# A minibinder at the tryptophan face of a DUF3237 protein

A tryptophan on a short helix is the landmark of this site on a DUF3237 domain-containing protein from Betaproteobacteria. Around it lie a methionine, proline-rich loops and part of a sheet. An 88-residue helical minibinder was altered against this surface, and each design was compared with the incumbent, the best design up to that point. All structures and binding outcomes here are computer predictions, not measurements.

Target sequence: MNTRILPMTALLISSLVALSTAHAASAPVCPFSADELKAQLGQTFAAGTPGEGIIGKGCVYKGKDLKLLVDAGPLPAPTAEQWRKMSTPPGTQWKAAAGDPNKALHEIPPTGVSPFPNISYERGGWLVNVRVLGVAPAAVADWNKKLLKLRRIP

Starting binder: MSRKDRKLFRLYKEFEKLALKLYYKYRPLDEFSPEDKRKIRRIIRELKRILGKDYDPNLEEKFDNGAAISDIWAAFAKQVAKSLFKKR

Modelled complex:
Amino acid sequence: MNTRILPMTALLISSLVALSTAHAASAPVCPFSADELKAQLGQTFAAGTPGEGIIGKGCVYKGKDLKLLVDAGPLPAPTAEQWRKMSTPPGTQWKAAAGDPNKALHEIPPTGVSPFPNISYERGGWLVNVRVLGVAPAAVADWNKKLLKLRRIP
Amino acid sequence: MSRKDRKLFRLYKEFEKLALKLYYKYRPLDEFSPEDKRKIRRIIRELKRILGKDYDPNLEEKFDNGAAISDIWAAFAKQVAKSLFKKR
Repeated sequence: MNTRILPMTALLISSLVALSTAHAASAPVCPFSADELKAQLGQTFAAGTPGEGIIGKGCVYKGKDLKLLVDAGPLPAPTAEQWRKMSTPPGTQWKAAAGDPNKALHEIPPTGVSPFPNISYERGGWLVNVRVLGVAPAAVADWNKKLLKLRRIP
Repeated sequence: MSRKDRKLFRLYKEFEKLALKLYYKYRPLDEFSPEDKRKIRRIIRELKRILGKDYDPNLEEKFDNGAAISDIWAAFAKQVAKSLFKKR
């Protein structure tokens, strides 16, 4: 047995590196890994950090000049439709994604309001909202399409 | 409708007018002017006064951390919804 515990320390360092890699791939509080988001959205994001949720605790993924916000939890109003109406400015419309298994919708803001990618769906008794802040208006439609293809949660 | 509900609804309509102006003025990640921050903070203080122990500090935390108007509005709406729709 090494009385200085150096061999055990080296093994522990290797284990910590493996744990760090596993943590980066799948954080338990945040539903997506950085690798999954890069594959699905085509951009690099930092690992998710719990927070900024409105419906639930939420998870924040920081990218270059943008933030992805994933938020899920119990419905805050009697219906999802009523919640969407209350939580967006007057004149906001929600367009259904045809044939979507969760009847997902994306936001269409009133004329003159700066748009951003914003989807809503219900699954597993939860309301789920996914938004991206910092996206140029011309890119919002493509981003909504990408968000609708993300793995559905919970 | 209770007096608390009437005050809350009036505050919600007041904030709706302010929030709509801010939706037109700012992009999602822009910082608010000091004047607009003061207006939002006044509304948050009034919400805290109306809700008392039922107030959720998550809204104030979002505002202090520079959240977009869309997040602030939705967080405000959540507290209003909780108060109005928990009553049966």

In the starting model, the binder's fourth helix lay across target Trp83, Met86, Ser87 and Ile54. Its Lys78 hydrogen-bonded to the backbone of target Ile54 and Ile55, and its Asp71 formed a salt bridge with target Arg131. The first helix met the target loops bearing Pro89 and Val113, and the binder loop that follows reached target Phe116 and Leu133.

## The hydrophobic contacts

Leu29Phe, in that binder loop, left predicted binding about the same. The leucine had rested against target Leu133 and Gly134. The phenylalanine kept those partners and reached target Lys67, while neighbouring binder Pro28 lost touch with target Phe116. The position appeared to accept either hydrophobic side chain, with no net benefit from the larger one. The starting design remained the incumbent.

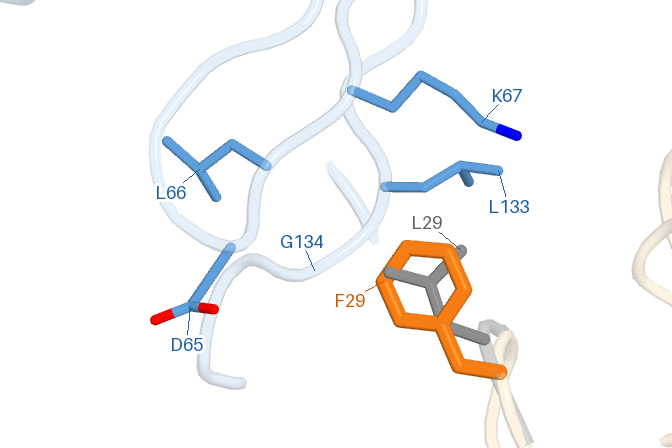
Leu29Phe near target Lys67, Leu133 and Gly134, with the old side chain in gray, the new one in orange and target residues in blue. The close-ups each come from a single predicted structure, whose polar contacts are dashed; the text counts only contacts that most of the models share.

Ala74Gly, in the fourth helix, scored level with the incumbent. The alanine's methyl group had lain against target Ile54. Glycine only grazed Ile54, Trp83 and Ser87, and binder Asp71 also lost its contact with Ile54. The methyl group therefore seemed dispensable, but removing it brought no advantage, and the alanine stayed.

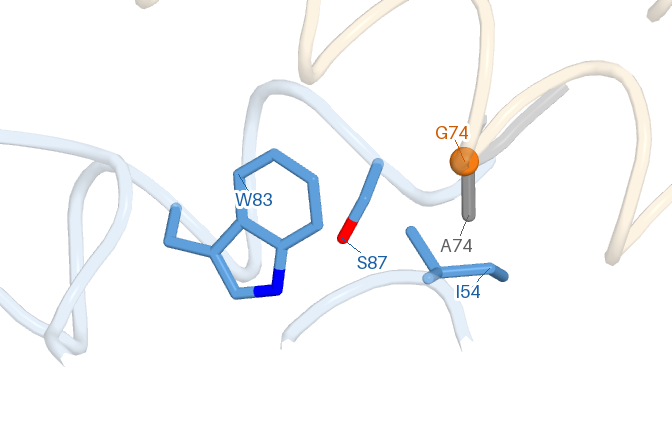
Ala74Gly beside target Ile54, Trp83 and Ser87.

Tyr23His, in the first helix, was predicted to bind better. Both rings lay against target Pro89 and Val113, so the contacts did not explain the gain. Histidine is smaller and more polar than tyrosine but still offers a flat face to a proline, and it may have fitted this loop surface more comfortably. This design became the incumbent.

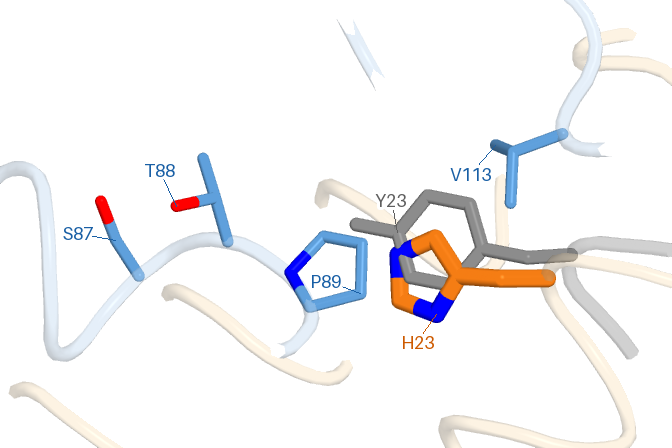
Tyr23His beside target Ser87, Thr88, Pro89 and Val113.

## Behind and beside the binding face

Asn58Arg, in the binder's third helix, was predicted to bind more weakly. The asparagine had just brushed target Gly53, and the arginine made no lasting contact with the target. So faint a contact hardly accounted for the loss. A long cationic side chain may have been a poor addition to a binder already rich in lysine and arginine, and it was not kept.

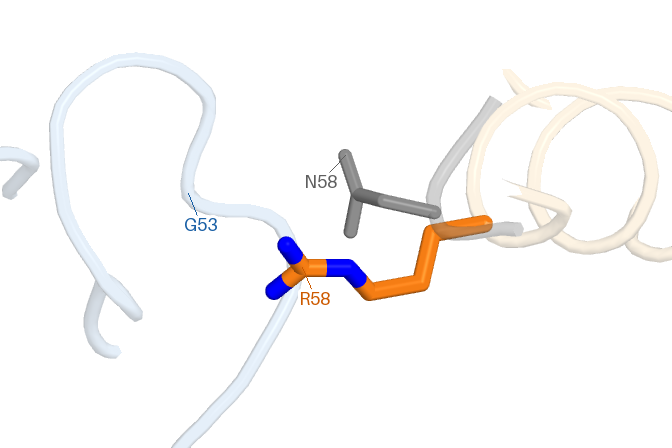
Asn58Arg near target Gly53.

Glu46Lys, in the second helix, brought a large predicted loss and was discarded. Neither side chain engaged the target, so any explanation lay outside the direct contacts. Binder Arg42 and Arg49 sit about a helical turn to either side, where a glutamate could pair with them. Reversing its charge may have replaced attraction with repulsion within the helix.

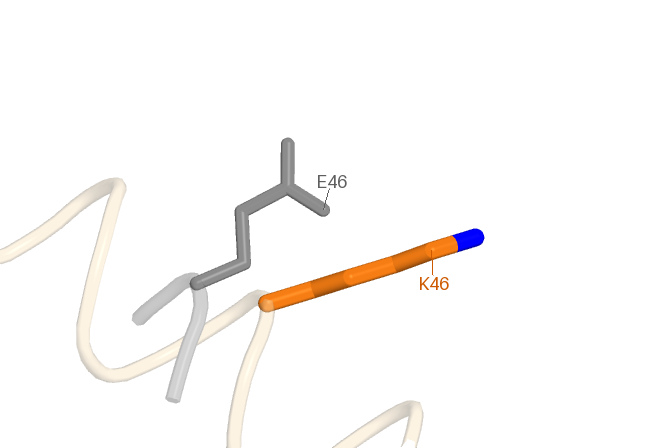
Glu46Lys, with no target residue close enough to be drawn.

Phe32Ala, in the loop after the first helix, also scored far below the incumbent. Neither residue had a regular partner on the target, yet the binder shifted. Binder Lys62 lost its hydrogen bond to the backbone of target Gly53, Ser70 left target Phe116, and Asp71 left target Ile54. The phenyl ring probably supported the binder's own structure and so helped position distant side chains. It was retained.

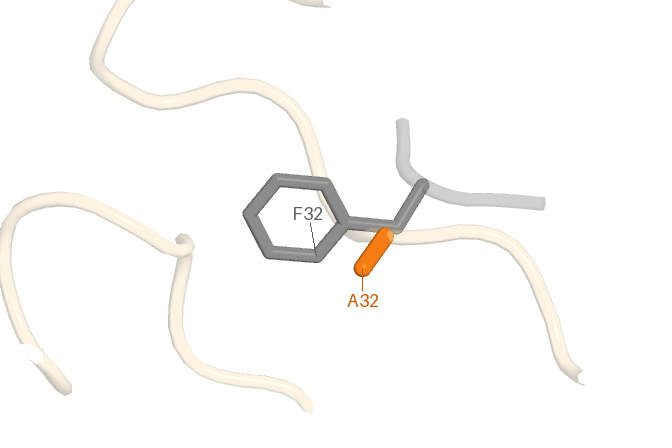
Phe32Ala, which lies too far from the target for any of its residues to appear.

## The central helix and its flanking loops

Ala77Leu, in the binder's fourth helix, was predicted to bind much worse. In the incumbent, the alanine sat against target Trp83. The leucine touched Ile54, Trp83, Met86 and Ser87, but with the binder in a different pose. Although leucine suits such largely nonpolar surroundings chemically, it apparently could not fit without displacing the helix. The longer list of partners was no sign of a better interface, and the alanine stayed.

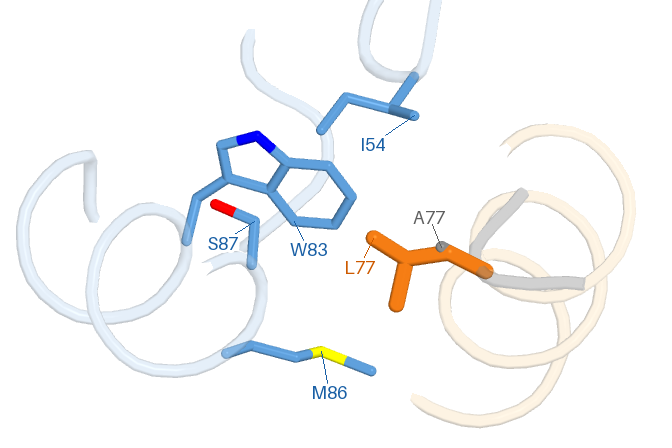
Ala77Leu among target Ile54, Trp83, Met86 and Ser87, with the old binder laid onto the new pose.

With Pro28Met, predicted binding fell steeply. The binder's proline had leaned on target Phe116, whereas methionine found no settled partner, and binder Ser70 lost Phe116 as well. Proline stacks well on aromatic rings and restricts its own backbone. A flexible methionine, though hydrophobic, probably could not hold the loop in the same way, and the incumbent stood.

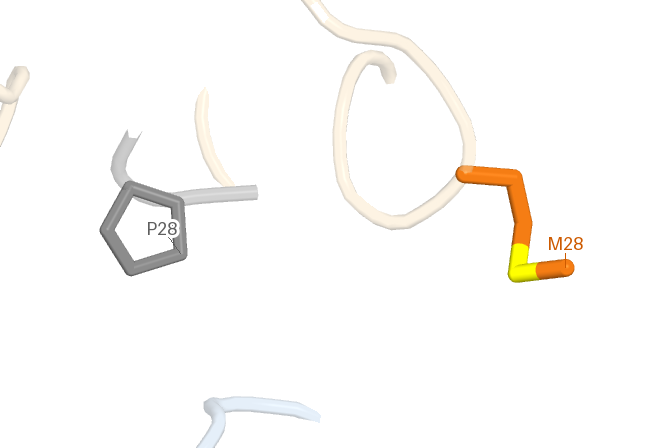
Pro28Met with the old binder laid onto the new pose and no target residue near enough to be drawn.

Lys62Ser, in the third helix, gave a predicted loss. The lysine had hydrogen-bonded to the backbone of target Glu52 and Gly53, a loop that serine appeared too short to reach. Elsewhere, binder Asn58 met target Glu52, binder Trp73 gained target Pro89 and Pro90, and binder Asp71 was no longer close to the like charge of Glu52. These changes did not make up the difference, which suggested that a long hydrogen-bond donor was useful here. The lysine was kept.

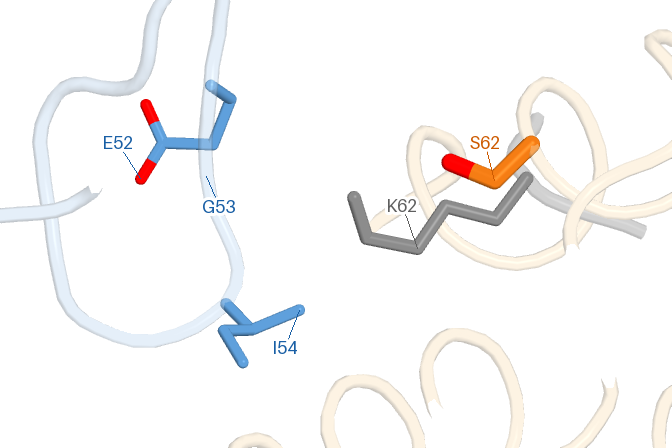
Lys62Ser opposite target Glu52, Gly53 and Ile54.

## The fourth helix along Trp83

Ala74Val scored far below the incumbent and was set aside. The binder's alanine had touched target Ile54, but with valine the complex could not be modelled reliably, so no new contacts could be assigned. Since glycine had been tolerated, the likely problem was room: valine branches right beside the backbone, where this helix closely approached the target.

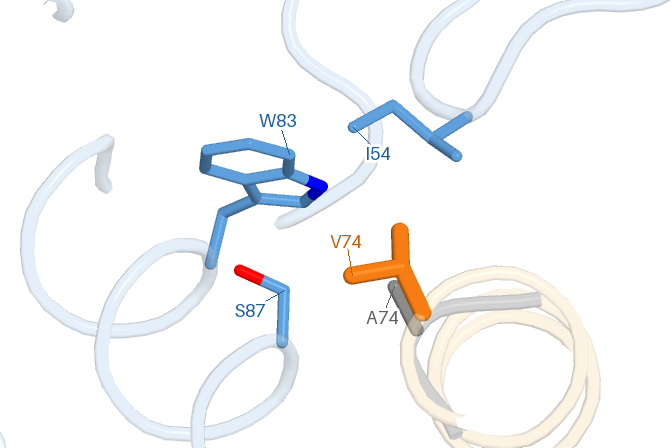
Ala74Val beside target Ile54, Trp83 and Ser87.

Ala77Gln likewise produced a large predicted loss. In place of the binder alanine's contact with target Trp83, the model offered no dependable binding arrangement. Glutamine is polar and leucine nonpolar, yet both fared badly here, which pointed to size as the shared difficulty. Alanine again remained.

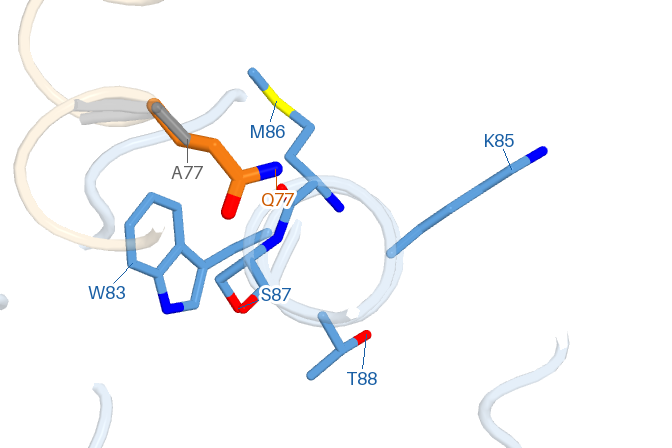
Ala77Gln near target Trp83, Met86 and Ser87, with the variant laid onto the earlier design's pose.

Phe85Tyr, toward the end of the same helix, was predicted to bind far more weakly. The phenylalanine had covered target Ala77 and Pro78. Tyrosine kept only Pro78, although binder Asn58 gained a hydrogen bond to the backbone of target Gly53. The added hydroxyl may have been awkward to accommodate on this nonpolar patch, but the modest change in contacts did not fully explain so large a loss. The replacement was dropped.

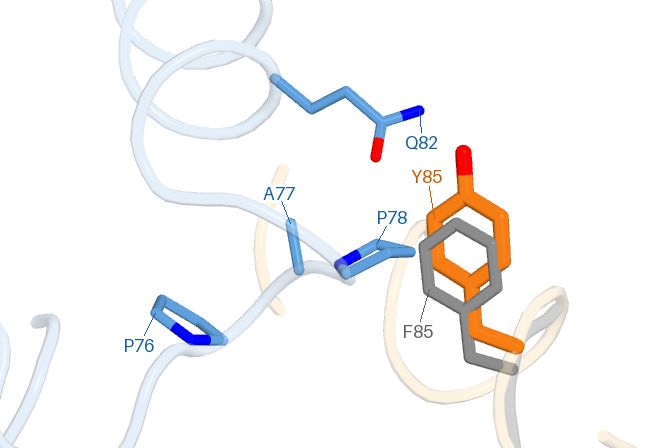
Phe85Tyr beside target Pro76, Ala77, Pro78 and Gln82.

## Around Phe116, Val113 and Ile54

Pro28Ala was predicted to bind much worse than the incumbent. The alanine touched target Leu133 instead of the proline's partner, Phe116, while binder Trp73 picked up target Pro89 and Pro90. Both a long and a short replacement had now lost Phe116 and scored poorly. The proline, which stayed, was probably valuable for its ring shape and its constraint on the loop.

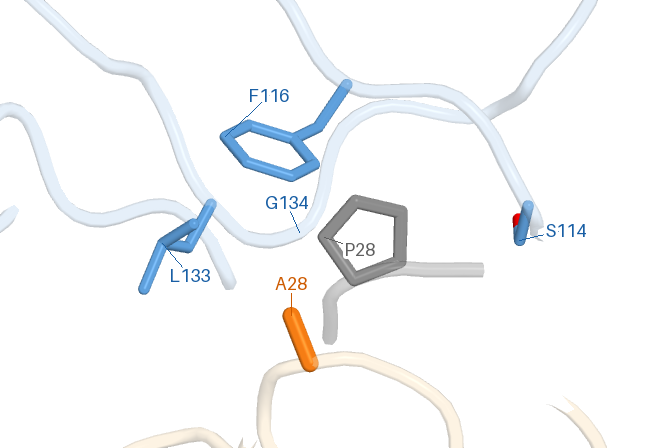
Pro28Ala near target Ser114, Phe116, Leu133 and Gly134.

A large predicted loss followed Tyr24Gly in the first helix. The tyrosine had spread over target Gly112 and Val113, and glycine merely skimmed Gly112. A target glycine leaves its backbone exposed for a flat ring to lie on, and that fit was gone. Glycine may also have loosened the binder's helix, so the two effects could not be separated. The tyrosine was retained.

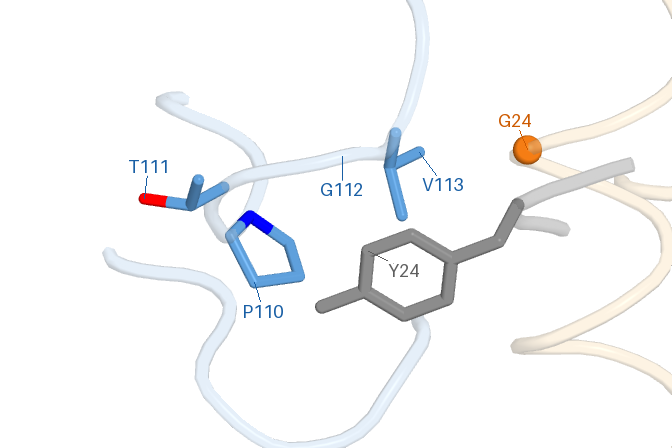
Tyr24Gly opposite target Pro110, Thr111, Gly112 and Val113.

Ala74Phe scored far below the incumbent and was not adopted. As with valine, no trustworthy pose emerged to compare with the binder alanine's contact on target Ile54. Glycine, alanine, valine and phenylalanine together suggested a ceiling on size, with little space for more than a methyl group.

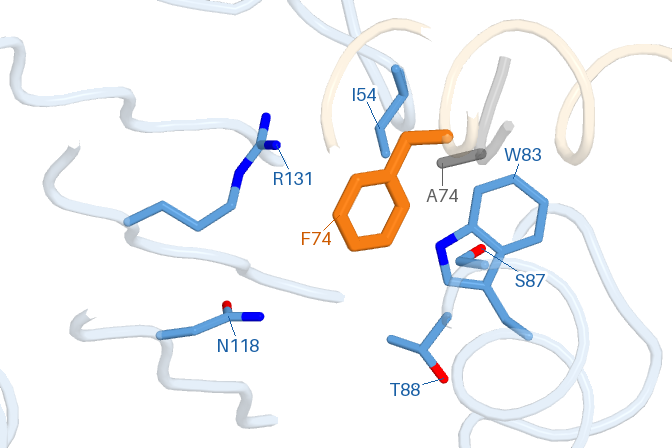
Ala74Phe among target Ile54, Trp83, Ser87 and Arg131.

## The Ser87 and Leu133 surfaces

Trp73Tyr, in the fourth helix, was predicted to bind more tightly. The tryptophan had touched target Ser87 and hydrogen-bonded to the backbone of Met86. Tyrosine gave up that bond and lay against Ser87 and Thr88. The smaller ring may have settled more easily where the target's helix runs into a loop, and the hydrogen bond was evidently not essential in the model. This design, which also carried His23, became the incumbent.

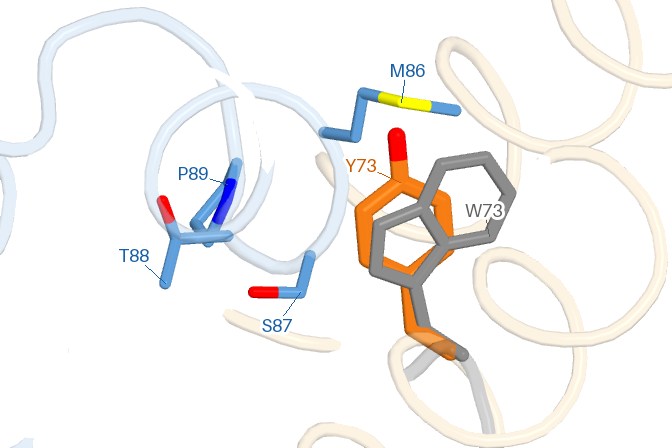
Trp73Tyr beside target Met86, Ser87, Thr88 and Pro89.

Leu29Asp was predicted to bind worse than that incumbent. The binder's leucine had covered target Leu133 and Gly134, while aspartate kept no consistent contact. A short, charged side chain favors water over such a nonpolar surface. Together with the earlier tolerance of phenylalanine, this suggested that hydrophobic character mattered more here than exact shape. The leucine stayed.

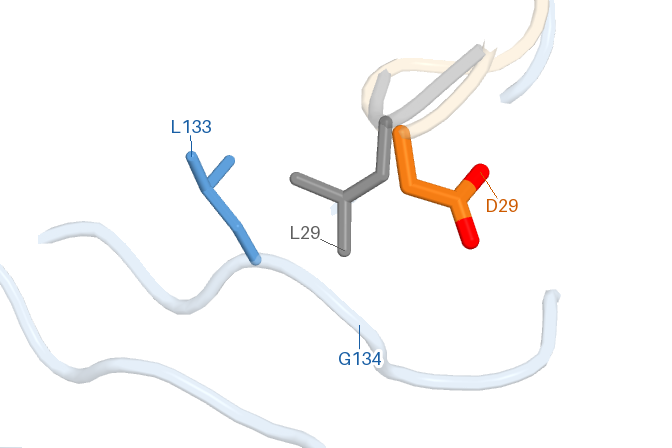
Leu29Asp near target Leu133 and Gly134.

## What the site favors

The best design overall was Tyr23His/Trp73Tyr. It was predicted to bind far better than the starting design, and its interface was modelled with confidence.

Final binder: MSRKDRKLFRLYKEFEKLALKLHYKYRPLDEFSPEDKRKIRRIIRELKRILGKDYDPNLEEKFDNGAAISDIYAAFAKQVAKSLFKKR

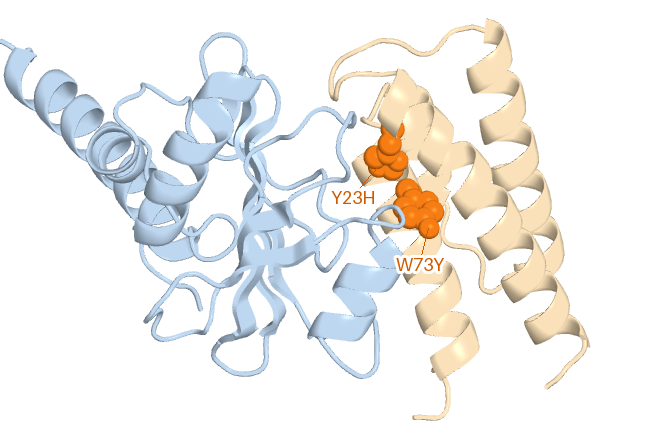
The final complex, with the target in pale blue, the binder in pale orange and the changed side chains, His23 and Tyr73, as orange spheres.

The predictions favor a helix that approaches target Ile54 and Trp83 closely, with alanine or glycine at binder position 74 and alanine at 77. Nearby, they favor rings of the appropriate kind: histidine over tyrosine at 23 against target Pro89 and Val113, tyrosine at 24 over target Gly112, tyrosine over tryptophan at 73 against target Ser87 and Thr88, and phenylalanine at 85 on target Pro78. The binder loop did best with proline at 28 for target Phe116 and a sizeable hydrophobic residue at 29 for target Leu133.

Among polar contacts, the predictions favor binder Lys62, which reached the backbone of target Glu52 and Gly53. The binder's Asp71 salt bridge and its Tyr12 and Lys78 hydrogen bonds were present in both the starting and final models, but those positions were never varied.

The models argue against added bulk at binder positions 74 and 77, a hydroxyl on the ring at 85, aspartate at 29, and removal of the rings at 24 and 28. They also favor leaving binder Phe32, Glu46 and Asn58 alone, since the replacements tried there lowered predicted binding even though these residues had little or no contact with the target.